Designing a minibinder against a MoaD/ThiS family protein

An arginine projects from a helix on this target, a MoaD/ThiS family protein from Alteromonadaceae, placing a positive charge beside strands that carry phenylalanines. Facing it is a 63-residue minibinder with two interface helices. None of these binders has been made or tested, so structures and binding effects alike are predictions.

Target sequence: MATVKFFASVREQLHTSEVAVSIHEMTGETSATVTELVTGMIKDDEKWQLLSAEHLLVAVNQTMSSRDTVIKDSDEIAFFPAVTGG

Starting binder: GRPLSENERLALMLYRMESEVLQREKEEMLRENPGITEEEGDAFVAREMAEFEPLMKAVLRAQ

Co-folded model of the target and the binder:
Amino acid sequence: MATVKFFASVREQLHTSEVAVSIHEMTGETSATVTELVTGMIKDDEKWQLLSAEHLLVAVNQTMSSRDTVIKDSDEIAFFPAVTGG
Amino acid sequence: GRPLSENERLALMLYRMESEVLQREKEEMLRENPGITEEEGDAFVAREMAEFEPLMKAVLRAQ
Repeated sequence: MATVKFFASVREQLHTSEVAVSIHEMTGETSATVTELVTGMIKDDEKWQLLSAEHLLVAVNQTMSSRDTVIKDSDEIAFFPAVTGG
Repeated sequence: GRPLSENERLALMLYRMESEVLQREKEEMLRENPGITEEEGDAFVAREMAEFEPLMKAVLRAQ
């Protein structure tokens, strides 16, 4: 299972700090992109639509990442808001 | 003083946002669960901040 974590306003808006998702069960493959993960989550429950917002940043295994980053089961994926500087 | 870098601003704002969110969650937890002590609420916040700290370091490292 991959661990999907939410921080700051994302955790507050979802009322959830983390969920477990099986990449293998969702896609039939051993890996997926972050985009494919989010798409599969939305198909399961549209509350996850929030994760498609362009302003959200993503980290994979504690490394700032992009939505094109390839992930597998046992990975940790974090979503958190971008904040605009002054 | 020098202006903060973009990564430093993001890290500070994320820290503030996470801290504020967790404080609100602690307050809600204590309000909804009379058997939970203030000390247990503080332990919850500390545990959640410890999970957040590696993310903050990742933001500071980002190029």

Q: What does E25T+E48H, one replacement in each helix, do to the starting design?

A: It is predicted to bind far worse. Binder Glu25 and Glu48 both form salt bridges with target Arg11, and the candidate cannot be placed reliably. Losing negative charge around the arginine is a likely cause, though neither replacement is isolated.

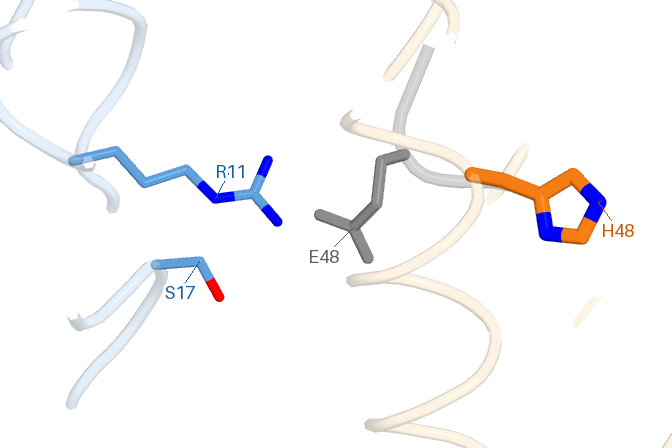
E48H near target Arg11 and Ser17, with the old side chain gray, the new one orange and target residues blue. These views use one predicted model apiece and draw its polar contacts as dashes; a bond that most other predictions lack is treated as absent in the text.

Q: How does E18R, in the first helix, fare?

A: The predicted loss is large. Binder Glu18 touches target Phe7, hydrogen-bonds to the Ala8 backbone and pairs with Arg11. With arginine there, no dependable binding arrangement emerges, plausibly because like charges now meet.

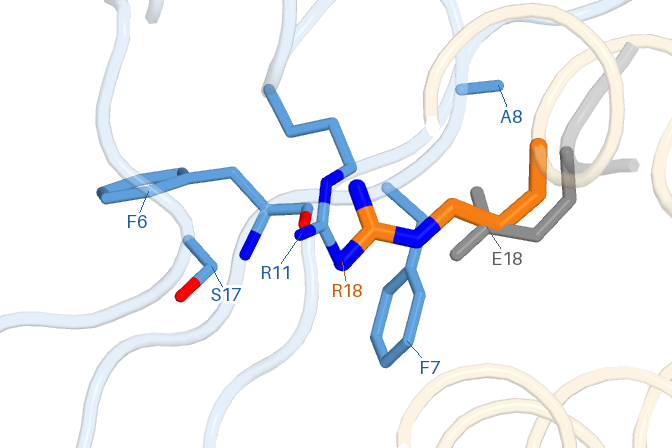
E18R overlaid on the earlier design's pose, with target Phe7, Ala8 and Arg11.

Q: What about E18N+E25N, both in the first helix?

A: This candidate is predicted to bind much worse. Neutral amides replace glutamates that pair with target Arg11, and the binder's placement becomes uncertain. This result alone cannot say which replacement matters.

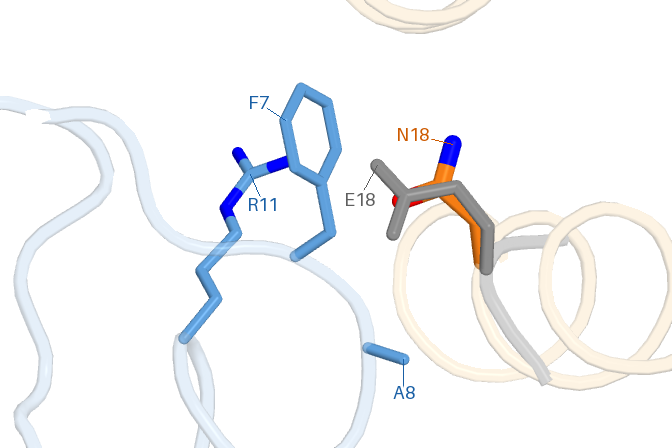
E18N with target Phe7, Ala8 and Arg11.

Q: What follows from F52Y+L55F in the second helix?

A: A large predicted loss. Binder Phe52 lies against target Phe7, and Leu55 against target Phe7 and Phe80. The larger replacements touch more of the target, with Phe55 reaching its Ala59, Gln62 and Ala78. However, the first helix loses contacts with target Val83, Pro81 and Phe7, suggesting that bulk on one helix unseats the other.

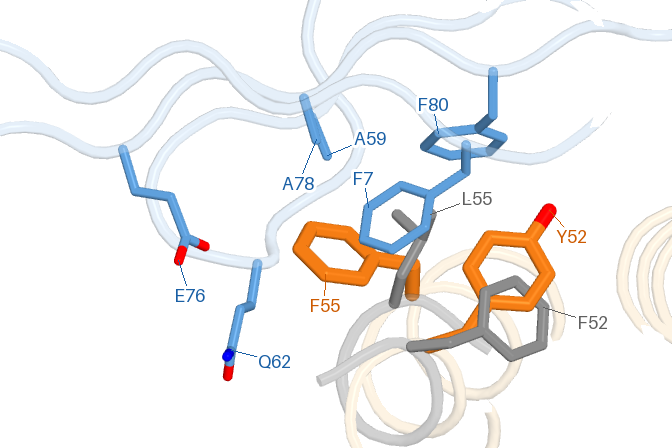
F52Y+L55F with target Phe7, Ala59, Gln62, Ala78 and Phe80.

Q: How does R9Y+L22A, in the first helix, compare?

A: It is predicted to bind worse. Binder Tyr9 reaches target Gly85, where Arg9 had no steady partner. Binder position 22 only grazes target Arg11 either way, but neighbouring Val21 loses its contact with that arginine, which may contribute.

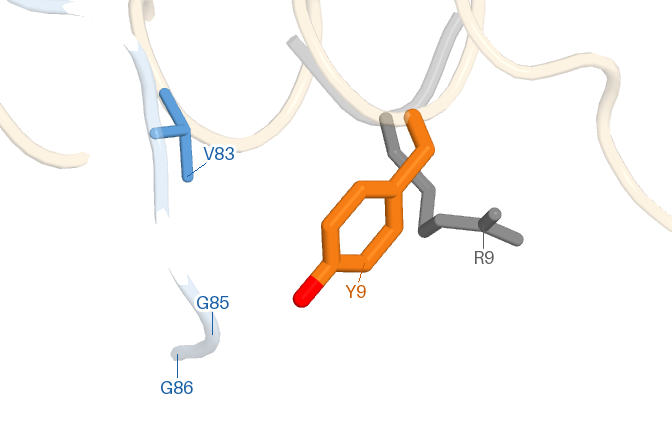
R9Y with target Val83, Gly85 and Gly86.

Q: What does E18N do alone?

A: It brings a predicted gain and becomes the running best. Binder Asn18 gives up the target's Arg11 salt bridge and Phe7 contact, but keeps the backbone hydrogen bond to Ala8 and nestles against that residue. Binder Glu25 now lies against target Arg11, while Val21 loses that contact. The shorter amide seems to fit well, so the loss with E18N+E25N probably reflects E25N or the removal of both charges together.

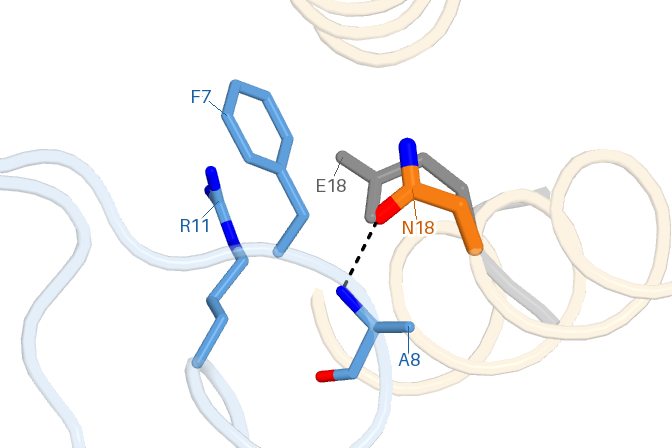
E18N beside target Phe7, Ala8 and Arg11.

Q: What happens with L10Q+M17Q in the first helix?

A: The candidate is predicted to bind better, and both replacements carry forward. Binder Leu10 rests on target Leu57 and Val83, whereas Gln10 only brushes Val83. At binder position 17, glutamine keeps methionine's contact with target Ala8, loses Pro81 and adds hydrogen bonds to Ser9 and its backbone. Those bonds might help, but the two replacements are not separated.

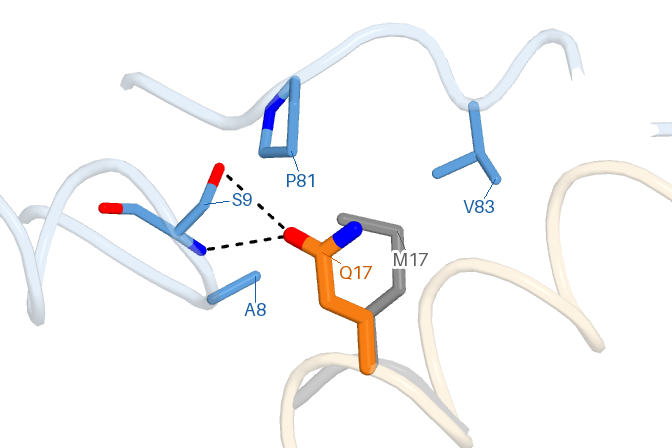
M17Q with target Ala8, Ser9, Pro81 and Val83.

Q: And R9A+L55M, one in each helix?

A: Predicted binding is about the same, so neither is kept. Binder Arg9 touches target Gly86 in the running best, and alanine drops that contact. Binder Met55 retains leucine's contacts with target Phe7, Ala78 and Phe80 and adds Gln62, suggesting that a flexible hydrophobic chain also fits.

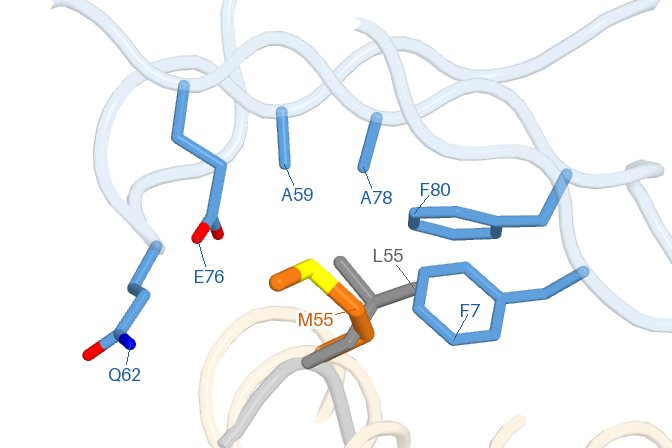
L55M with target Phe7, Gln62, Ala78 and Phe80.

Q: Where does V21N+A58K lead?

A: To a large predicted loss, with no trustworthy placement. Binder Val21, in the first helix, sits against target Ala8 and Glu12, while binder Ala58, in the second, skims the target loop from Gln62 to Met64. Burying a polar amide or crowding the loop with lysine could each be costly.

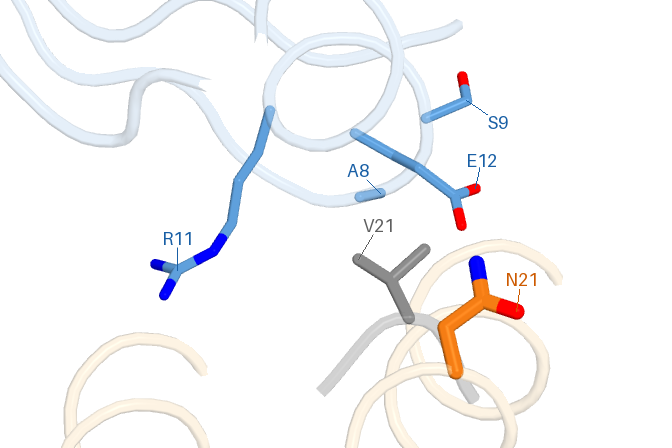
V21N overlaid on the earlier design's pose, with target Ala8, Ser9, Arg11 and Glu12.

Q: What is the effect of S5T+E51K, in a loop and the second helix?

A: This pair is predicted to bind better and joins the running best. Binder position 5 has no lasting target contact before or after. Binder Glu51 forms a salt bridge with target Lys5, whereas Lys51 merely grazes target Phe7. The contacts do not explain the gain.

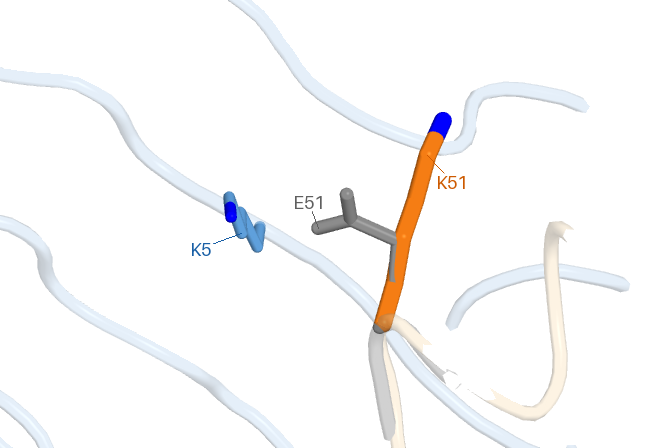
E51K with target Lys5.

Q: How does R61H, at the end of the second helix, fare?

A: There is little predicted change, and binder Arg61 stays. Histidine loses the arginine's hydrogen bond to the backbone of target Gln62, so that bond appears dispensable.

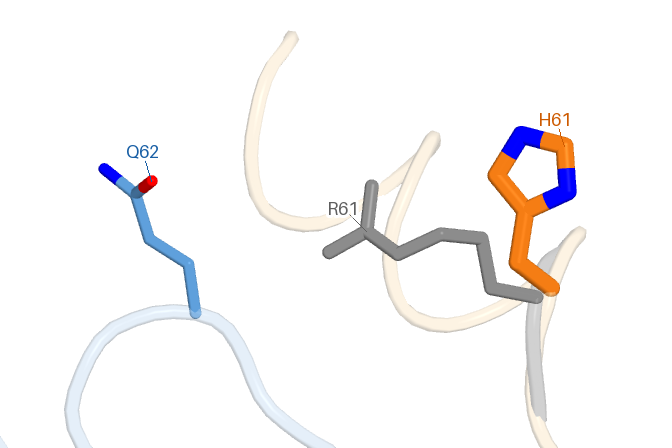
R61H with target Gln62.

Q: What comes of L22D+P54S, one in each helix?

A: Predicted binding is far worse, and the candidate finds no convincing position. In the running best, Leu22 leans on target Arg11 and Pro54 on target Gln62. Both replacements swap nonpolar surface for small polar groups, which may spoil the fit even though aspartate could attract arginine.

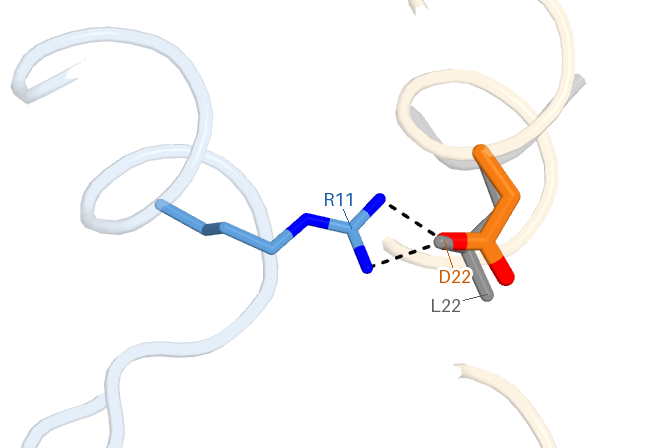
L22D with target Arg11.

Q: What does L14Y do in the first helix?

A: It causes a large predicted loss. Binder Leu14 fits against target Phe80 and Pro81, and with tyrosine the complex cannot be modelled confidently. The rigid ring and its hydroxyl are probably too much for this hydrophobic spot.

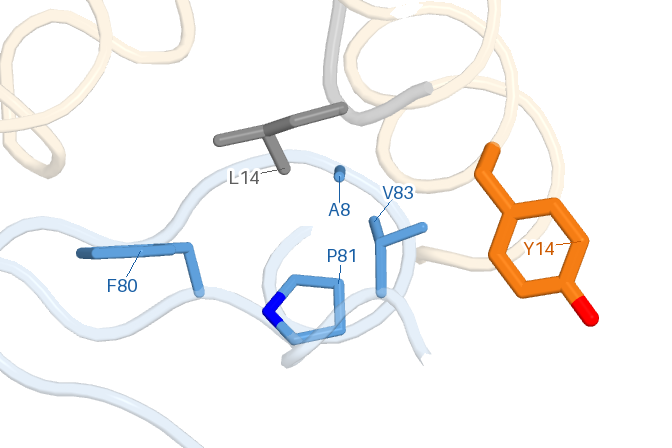
L14Y overlaid on the earlier design's pose, with target Ala8, Phe80, Pro81 and Val83.

Q: How about L55V in the second helix?

A: It is predicted to bind about as well, and leucine stays. Binder Val55 keeps target Phe7 and Phe80 but loses Ala78, while binder Ala58 gains contact with target Thr63. Covering the phenylalanines seems to be enough here.

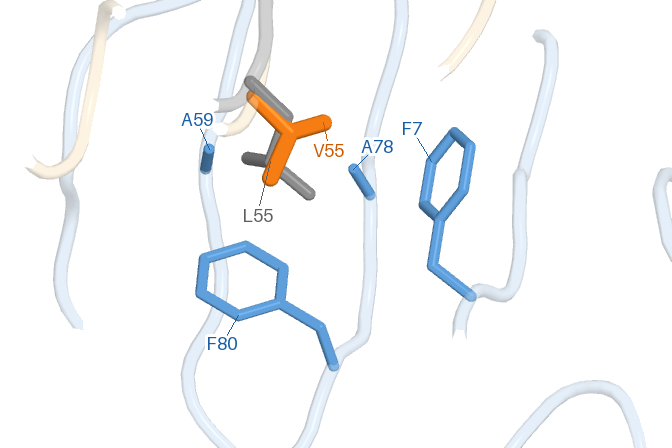
L55V with target Phe7, Ala59, Ala78 and Phe80.

Q: What results from E20R+K57R, one in each helix?

A: Predicted binding holds level, and the pair is not adopted. Neither binder position engages the target steadily with either side chain, which probably explains why even a charge reversal is tolerated.

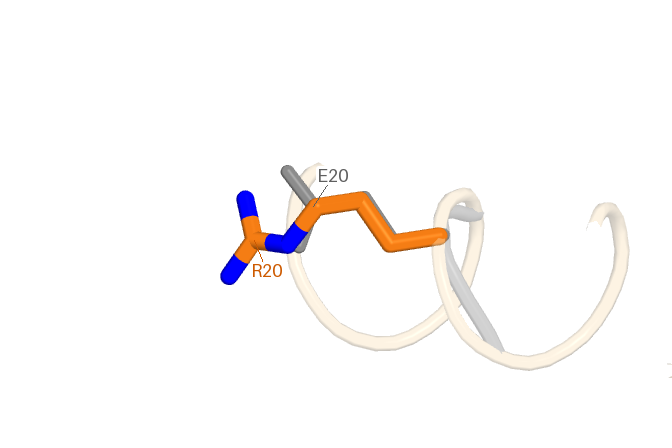
E20R, with no target residue close enough to draw.

Q: And L12A+E28R in the first helix?

A: The prediction hardly moves, so the running best stands. These binder positions make no persistent target contact before or after, leaving little at the interface to gain or lose.

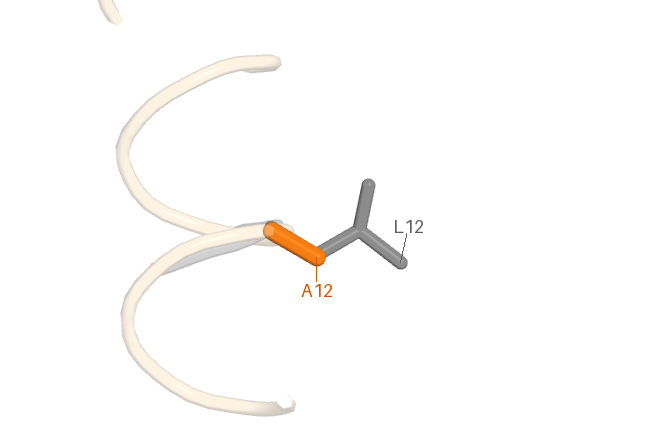
L12A, with no target residue near enough to show.

Q: What does E20R do by itself?

A: It makes no clear predicted difference and is not kept. Neither glutamate nor arginine finds a steady partner on the target, in agreement with E20R+K57R.

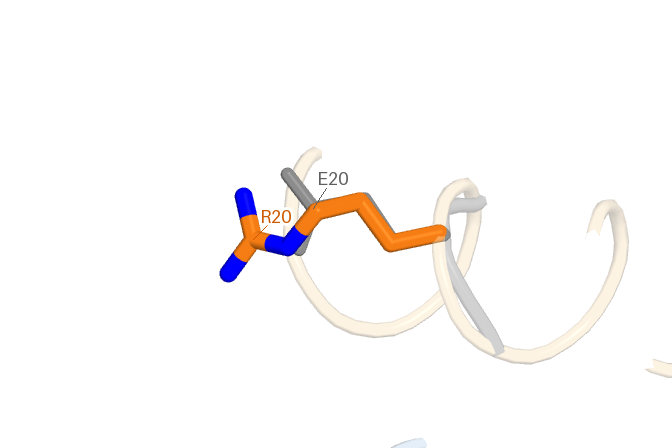
E20R, with no target residue within drawing range.

Q: How does P54R, in the second helix, compare?

A: It is predicted to bind far worse. Binder Pro54 sits against target Gln62, which arginine only brushes. Proline's compact ring, or its effect on the helix's shape, may matter, a reading that also fits L22D+P54S.

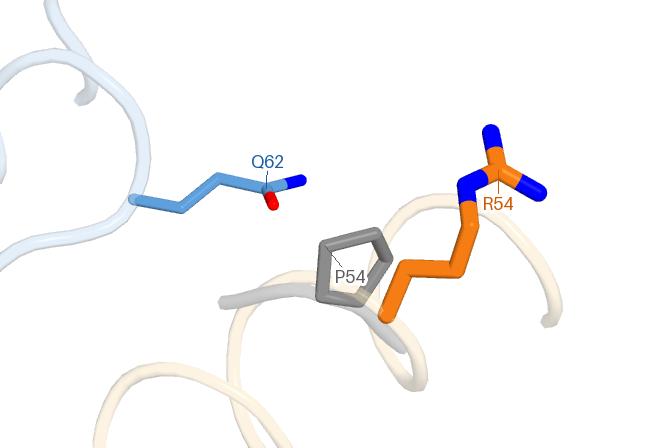
P54R with target Gln62.

Q: What happens with Q17L in the first helix?

A: Predicted binding is essentially unchanged, and binder Gln17 stays. Leucine keeps contact with target Ala8 but loses the packing and hydrogen bonds with Ser9. Those bonds therefore look optional, which weakens them as an explanation for the gain with L10Q+M17Q.

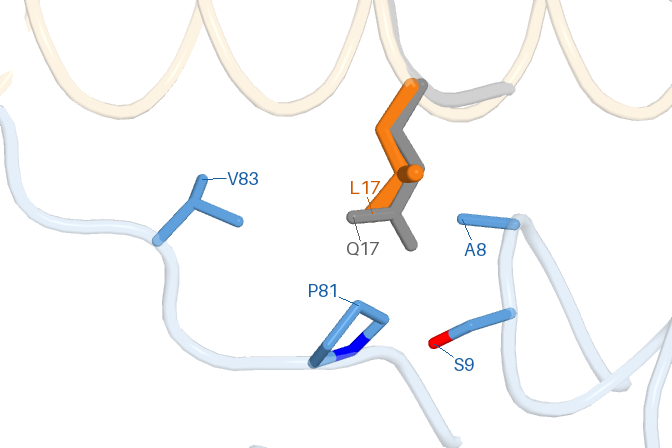
Q17L with target Ala8, Ser9, Pro81 and Val83.

The overall best design carries S5T+L10Q+M17Q+E18N+E51K. It is predicted to bind far better than the start, with a confidently modelled interface.

Final binder: GRPLTENERQALMLYRQNSEVLQREKEEMLRENPGITEEEGDAFVAREMAKFEPLMKAVLRAQ

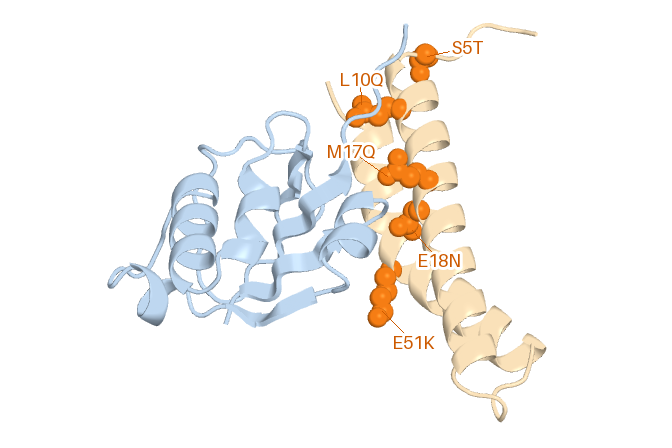
The final complex, with the target pale blue, the binder pale orange and side chains that differ from the start as orange spheres.

Around the target's helix, the predictions favor acidic side chains at binder positions 25 and 48, paired with target Arg11, and a small neutral amide at binder position 18, bonded to the backbone of target Ala8. Binder Val21 and Leu22 supply nonpolar contact nearby, and position 17 accepts glutamine or leucine. Binder Arg24 pairs with target Glu12, though no candidate probes it.

Over target Phe7, Phe80 and Pro81, the predictions favor hydrophobic side chains of fitting size on the binder: leucine at 14, phenylalanine at 52, and leucine, methionine or valine at 55, with Pro54 beside target Gln62. They disfavor arginine at binder position 18 or 54 and tyrosine at 14. Judging only from paired replacements, they also disfavor stripping the acids from around target Arg11, enlarging binder positions 52 and 55 together, and making binder positions 21 and 58 polar.